Researcher: This site mixes acidic and basic side chains with small nonpolar patches, so a binder has to cover the patches without burying an unpaired charge. The target is a type IV Mrr restriction endonuclease domain-containing protein, possibly just one domain of it, and the binder is an antibody Fv, numbered sequentially along each chain.

Target: MASKSKAKGNRFEKECVDIAEQHGFAAKRAWGSDGRSLGMSPEVDIIVDYLLNEDTSRTMKVQCKVRKSIASYLLPPDDCDITLIKQDRGEIYATIRYKDLLELIQLTFQLNK

Starting design: VH: EVQLVQSGAEVKKPGASVKVSCKASGYDFTDGLMYWVRQAPGQGLEWIGEILPDLGKTNFNEKFKSRATLTVDTSTSTAYLELSSLRSEDTAVYYCARPLASNYWGQGTLVTVSS VL: DIQMTQSPSSLSASVGDRVTITCKASQNIGYSLAWFQQKPGKAPKGLIYSASNLQSGVPSRFSGSGSGTDFTLTISSLQPEDFATYYCQQSYSDEDTFGQGTKVEIK

Predicted starting complex, target first:
Amino acid sequence: MASKSKAKGNRFEKECVDIAEQHGFAAKRAWGSDGRSLGMSPEVDIIVDYLLNEDTSRTMKVQCKVRKSIASYLLPPDDCDITLIKQDRGEIYATIRYKDLLELIQLTFQLNK
Amino acid sequence: EVQLVQSGAEVKKPGASVKVSCKASGYDFTDGLMYWVRQAPGQGLEWIGEILPDLGKTNFNEKFKSRATLTVDTSTSTAYLELSSLRSEDTAVYYCARPLASNYWGQGTLVTVSS
Amino acid sequence: DIQMTQSPSSLSASVGDRVTITCKASQNIGYSLAWFQQKPGKAPKGLIYSASNLQSGVPSRFSGSGSGTDFTLTISSLQPEDFATYYCQQSYSDEDTFGQGTKVEIK
């Protein structure tokens, strides 16, 4: 029997797949055989396939994490679409609501169609 | 254009191994899943397993798990299925395919297992 | 693993007919279902992904619907090139499974 934390993570992964599929994407959980990946990082939890145009598809590799709380400065406030975050001397990262990201990808397909 | 070109037909004896290749072109080979599917004569489709080429992450139908190996060579954009301890019931056409939103299949490789 | 049961196993139809094929999953698979077409001697061709999304280049007479356990492929007006075997496939679990197939034959 999976732990409560693992079960919660499994449910979240399935939810993320469902949301992507409802937005017109193909998605699935990224499984490993016999409990071990050949040279793989375990951090990829789901994949989402999307179209750039009618002939070209891409695969987005997604880590899914669920926590009791998330530091509020990492999340876009209601009036913002995106929060940009940087460690000093590091890369810039963006946080965006999952559904908004999926909608942006859909728009990219329509513009390239 | 996307193409998946598989190696030629094979005739094997029971107990041997076979290695089927699938050379990809026309897209970033490291982007997305590759499926392996087979079809015995007059039968339906049977999923063997999958691999994420850039990560080497594999998953298998339990039926094949002990006998099947999926590998890739990213330098040649080629995926491989190796099936060992062959039996007559392994006689089938073997396909590689890009699943999900992709819709590209190899031409198939007939593997015949007979004594 | 998740069993996928198609109905009917085969059917005979005429050009212009509306054809409906069903696929039933042994447990809830959300929307994680694809439909394929296969003609004799040919590789399968994807028609529908994620239950209802038409693959690129697939004619609009094909449509898919359903979620959970019950799914339907519909061909609104059957054409001569649509006589083939159709398969559903689930990708929800760690082992993908195909339905047993539905053969659509000319009447």

Modeller: The structures and every shift in binding are computed, and no measurement has confirmed them. Residues marked heavy or light are the binder's, and the rest are the target's.

Researcher: Light Y92, in CDR-L3, rests against K14 on a target helix. Is the light Y92W candidate a stronger or weaker binder than the starting design?

Modeller: Neither; it is predicted to be about on par. Tryptophan also rests on K14, so either ring probably covers the lysine's hydrocarbon stem adequately. The starting design stays.

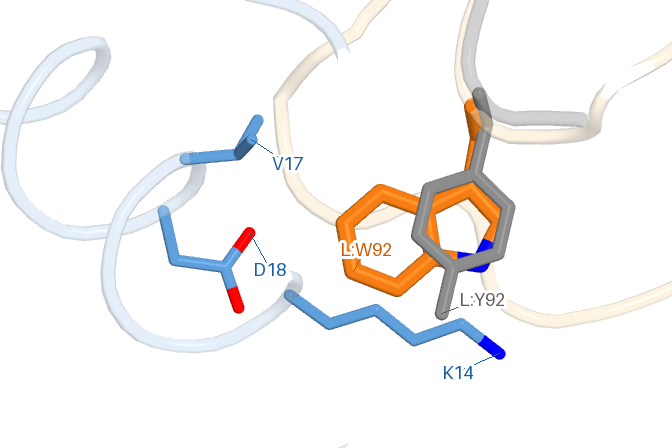
Light Y92W near target K14, V17 and D18, with the old side chain gray, the new one orange and target residues blue. The close-ups each come from a single predicted structure, whose polar contacts are dashed; only those that persist from model to model count as bonds in the text.

Researcher: Next door, light S91 only grazes A27 and K28. Were the binder to carry light S91T, how would it fare?

Modeller: Likely level with the starting design, which stays. Threonine grazes the same residues, its extra methyl apparently finding little to cover.

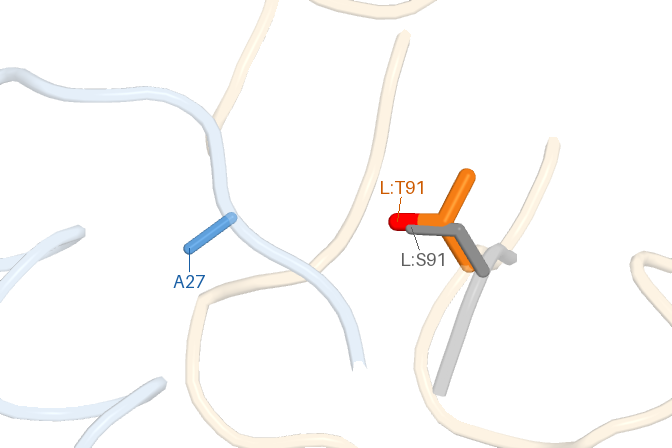
Light S91T beside target A27.

Researcher: In CDR-H2, heavy D54 forms a salt bridge with K61 and heavy N59 lies against W31. In CDR-L2, light S56 hydrogen-bonds to the E54 backbone. Do heavy D54I, heavy N59S and light S56G together weaken or strengthen binding?

Modeller: They greatly weaken predicted binding and are dropped. The candidate cannot be placed reliably, so its contacts are unknown. Isoleucine cannot pair with a lysine's charge, but any of the swaps could be responsible.

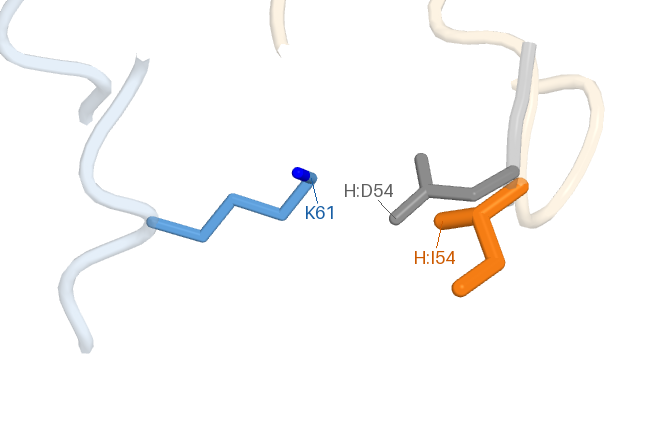
Heavy D54I near target K61, overlaid on the earlier design's pose.

Researcher: Heavy L55, also in CDR-H2, sits against M40 and V44. Is heavy L55W stronger or weaker?

Modeller: Far weaker in the prediction, so leucine stays. There is no trustworthy pose to inspect, but the rigid double ring may be too large for the space beside this target loop.

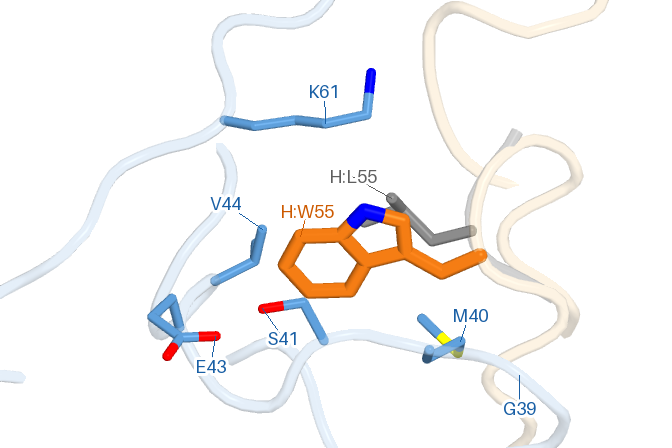
Heavy L55W overlaid on the earlier pose, near target M40, V44 and K61.

Researcher: Heavy S102, in CDR-H3, hydrogen-bonds to S57. How would a binder carrying heavy S102L fare?

Modeller: Likely better, and it becomes the best design so far. Leucine gives up that bond and lies against L51 and S57, and covering the nonpolar L51 plausibly pays more. Heavy R98 also gains a salt bridge with D49 and a hydrogen bond to T59, so some benefit may be indirect. Heavy L100 leaves I47, and light S56 loses its bond to E54.

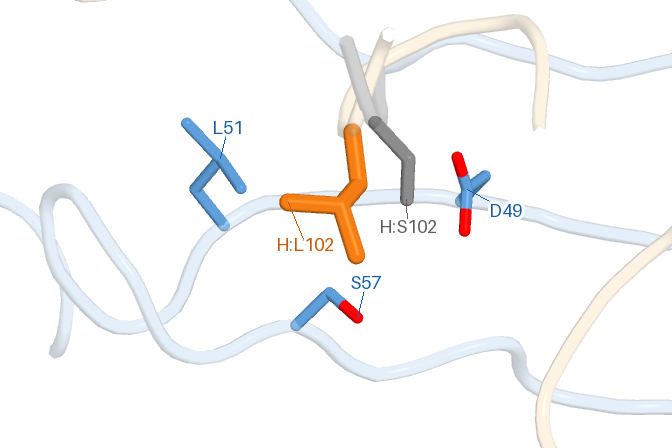
Heavy S102L with target D49, L51 and S57.

Researcher: Heavy G32, in CDR-H1, brushes T59 and K61. Heavy K57, in CDR-H2, contacts A30 and W31 and bonds to the A30 backbone. Light G30, in CDR-L1, skims D18. Do heavy G32R, heavy K57R and light G30F weaken or strengthen binding?

Modeller: They weaken it sharply in the model and are discarded. Heavy R32 pairs with D49 and bonds to S57 and T59, heavy R57 bonds to the P42 and V44 backbone, and light F30 meets D18. However, heavy R98 loses D49 and heavy D31 loses contacts with T59. The new arginine at heavy 32 may just displace existing partners, though its effect is not isolated.

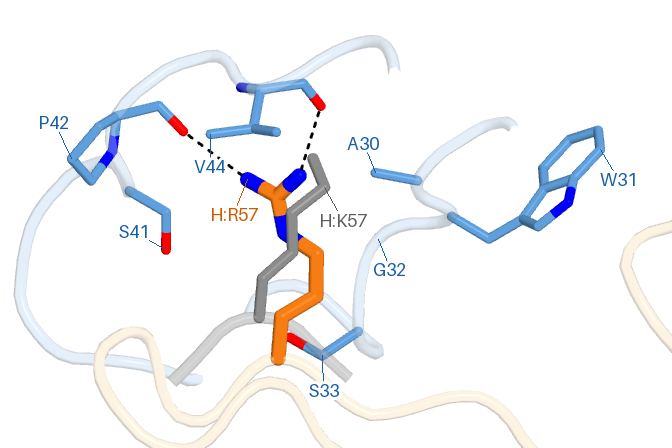
Heavy K57R near target A30, W31, P42 and V44.

Researcher: Is heavy K57R alone, replacing that lysine at A30 and W31, stronger or weaker than the best design so far?

Modeller: Neither; the prediction is about even, and lysine stays. Arginine touches A30 and bonds to the backbone of A30 and V44, seemingly a fair trade. That points to the glycine swaps, or the combination, for the previous loss.

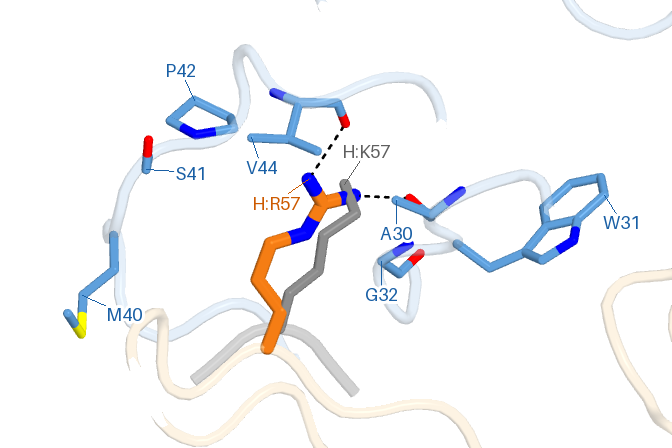
Heavy K57R with target A30, W31 and V44.

Researcher: Heavy T30, in CDR-H1, bonds through its backbone to K61. Heavy R98 pairs with D49 and bonds to S57 and T59, while light S56 hardly reaches L51 and E54. How would heavy T30W, heavy R98T and light S56Y fare?

Modeller: Likely worse, so none is kept. Light Y56 touches and bonds to E54, but heavy W30 only grazes K61, heavy T98 holds no lasting contact, and heavy L102 leaves L51. Losing the arginine's network is a plausible cause, unproven with the swaps combined.

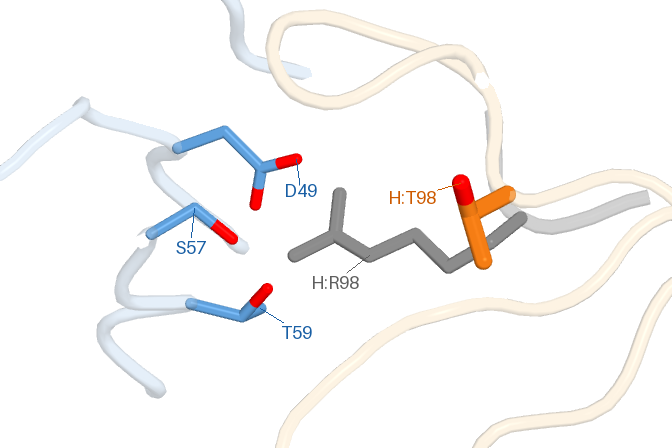
Heavy R98T near target D49, S57 and T59.

Researcher: Heavy P99, in CDR-H3, skims D49, light S91 skims K28, and light Y92 rests on K14. Do heavy P99R, light S91D and light Y92W weaken or strengthen binding?

Modeller: They are predicted to weaken it and are not kept. Heavy R99 still only skims D49, and light W92 stays on K14. Light D91 bonds through its backbone to K28 but sits near the like-charged E21, while heavy Y35 loses its bond to K28. Repulsion may contribute, as may replacing a loop-stiffening proline.

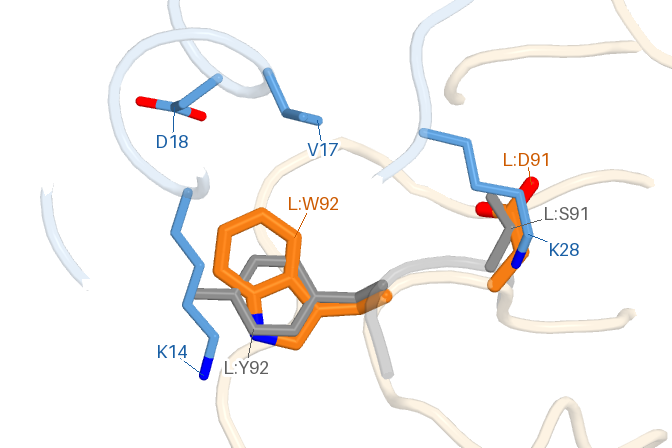
Light Y92W and light S91D with target K14, V17, D18 and K28.

Researcher: Heavy D31, in CDR-H1, lies against R58 and T59 and hydrogen-bonds to T59. Heavy K57 is still at A30 and W31, and light S56 is just within reach of L51 and E54. Is the candidate with heavy D31N, heavy K57I and light S56P stronger or weaker?

Modeller: Stronger by prediction, and all three swaps enter the best design so far. Heavy N31 keeps the aspartate's contacts, heavy I57 meets P42, light P56 settles against L51 and E54, and heavy L102 adds T56. Extra nonpolar contact could explain the gain, but no single swap can take the credit.

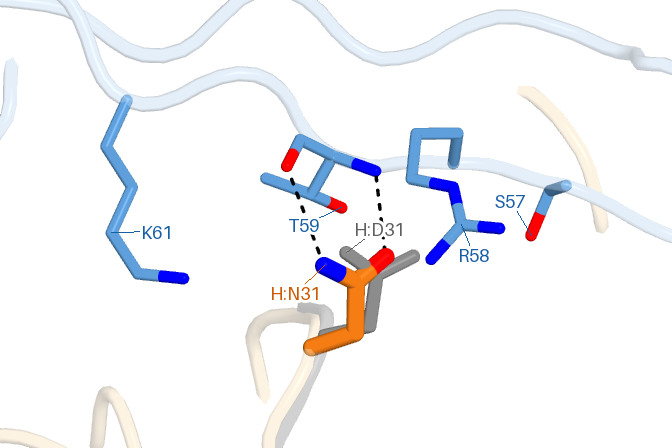
Heavy D31N with target S57, R58, T59 and K61.

Researcher: Heavy I57 now touches P42. Were the binder to carry heavy I57R, how would it fare?

Modeller: Likely on par, so isoleucine stays. Arginine touches S33 and bonds to the backbone of A30, W31, G32 and V44. Those bonds may merely repay the cost of shedding water, and the position seems to accept either chemistry.

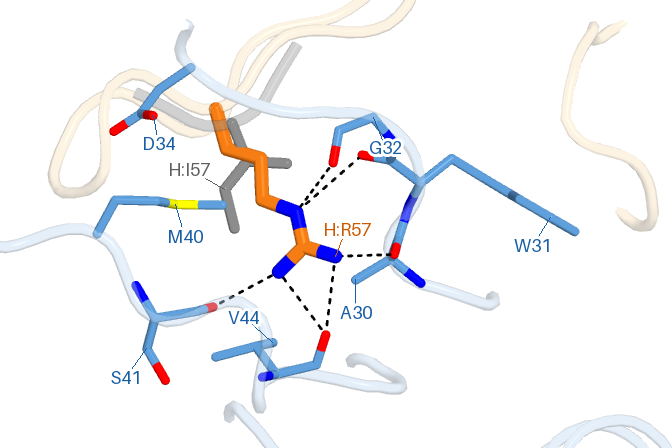
Heavy I57R with target A30, W31, G32 and V44.

Researcher: Heavy R98 still links to D49, S57 and T59. Does heavy R98Q weaken or strengthen binding?

Modeller: It weakens the computed binding, so arginine stays. Glutamine only brushes S57, and heavy N31 loses its bond to the T59 backbone. This swap stands alone and, in keeping with the threonine candidate, suggests the position needs arginine's reach and charge.

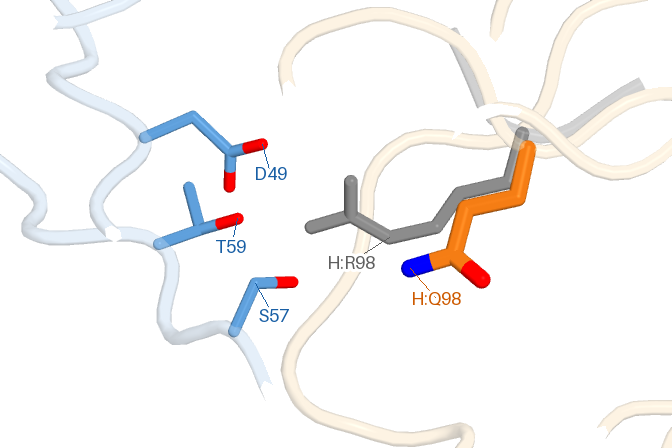
Heavy R98Q near target D49, S57 and T59.

Researcher: Light Y31, in CDR-L1, covers E21 and Q22. The framework's light Y49 covers F25 and A26, and light D94, in CDR-L3, touches W31. Is the candidate with light Y31W, light Y49D and light D94G stronger or weaker?

Modeller: It is predicted to be much weaker and is dropped. No dependable pose emerges. Putting a charge in place of a ring against F25 and A26 could be costly, but the swaps cannot be separated.

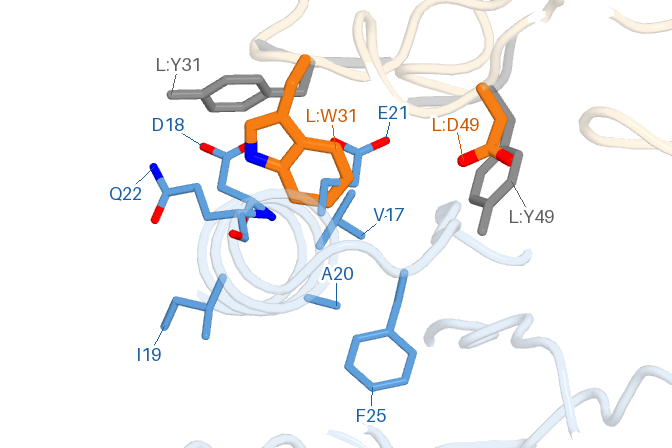
Light Y31W and light Y49D overlaid on the earlier pose, near target E21, Q22 and F25.

Researcher: Light Y92 still rests on K14. How would light Y92W fare in the best design so far?

Modeller: Likely about the same, so tyrosine stays. Tryptophan reaches V17 as well as K14, while heavy N31 loses its backbone bond to T59. Again, the larger ring seems to bring no net benefit.

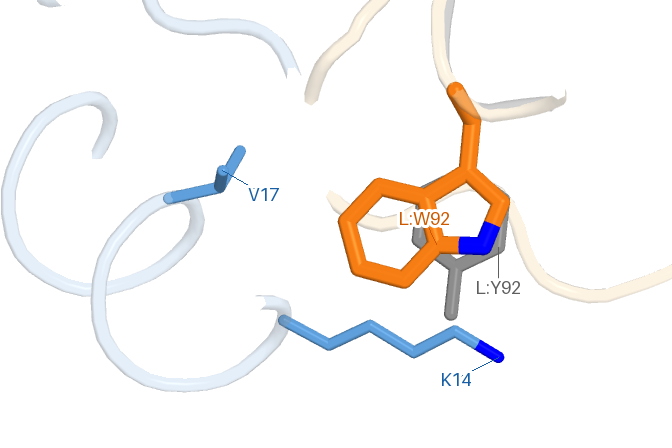
Light Y92W with target K14 and V17.

Researcher: Heavy D54 pairs with K61, heavy L100 in CDR-H3 lies on A26 and D49, and light Y31 covers E21 and Q22. Do heavy D54S, heavy L100I and light Y31K weaken or strengthen binding?

Modeller: They greatly weaken predicted binding and are discarded. Heavy S54 scarcely reaches K61, and heavy L55 loses touch with it too. Heavy I100 lies on A26 and K28, and light K31 touches E21 and bonds to it through the backbone, without a salt bridge. Losing the K61 pairing and the tyrosine's cover may both matter.

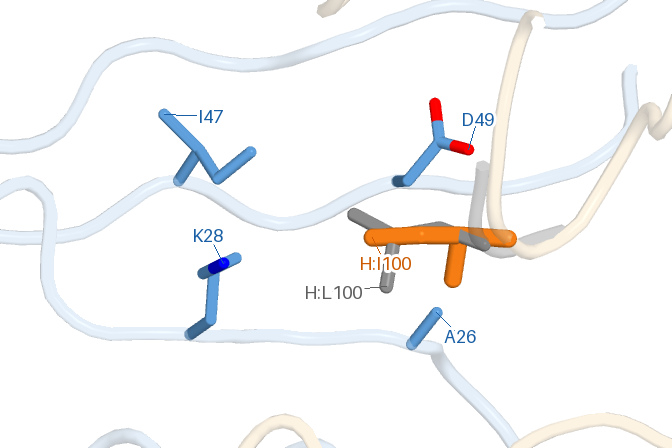
Heavy L100I with target A26, K28, I47 and D49.

Researcher: Which design comes out best overall?

Modeller: The one carrying heavy S102L, heavy D31N, heavy K57I and light S56P. It is predicted to bind far better than the start, with moderate confidence in its interface.

Final design: VH: EVQLVQSGAEVKKPGASVKVSCKASGYDFTNGLMYWVRQAPGQGLEWIGEILPDLGITNFNEKFKSRATLTVDTSTSTAYLELSSLRSEDTAVYYCARPLALNYWGQGTLVTVSS VL: DIQMTQSPSSLSASVGDRVTITCKASQNIGYSLAWFQQKPGKAPKGLIYSASNLQPGVPSRFSGSGSGTDFTLTISSLQPEDFATYYCQQSYSDEDTFGQGTKVEIK

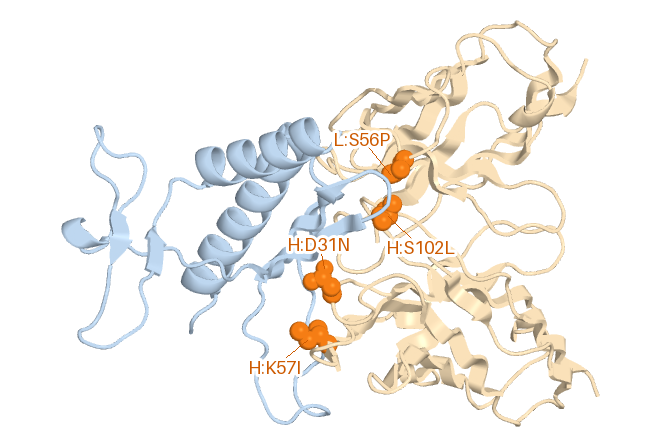
The final complex, with the target pale blue, the binder pale orange and side chains that differ from the start as orange spheres.

Researcher: What does this target want from a binder?

Modeller: The predictions favor leucine at heavy 102 against L51, and arginine at heavy 98 reaching D49, S57 and T59. Single swaps support both, and also favor leucine over tryptophan at heavy 55.

With less direct evidence, they favor aspartate at heavy 54 for K61, tyrosines at light 31 and 49 over E21 and F25, and asparagine at heavy 31 together with proline at light 56. Heavy E50 and light D96 pair with K28 in the modelled interface, though neither is varied. Heavy 57 tolerates lysine, arginine or isoleucine, and light 92 takes tyrosine or tryptophan.

The predictions argue against bulk at heavy 55 and a short, neutral side chain at heavy 98. More tentatively, they warn against an acid near E21 and large replacements for the glycines at heavy 32 and light 30.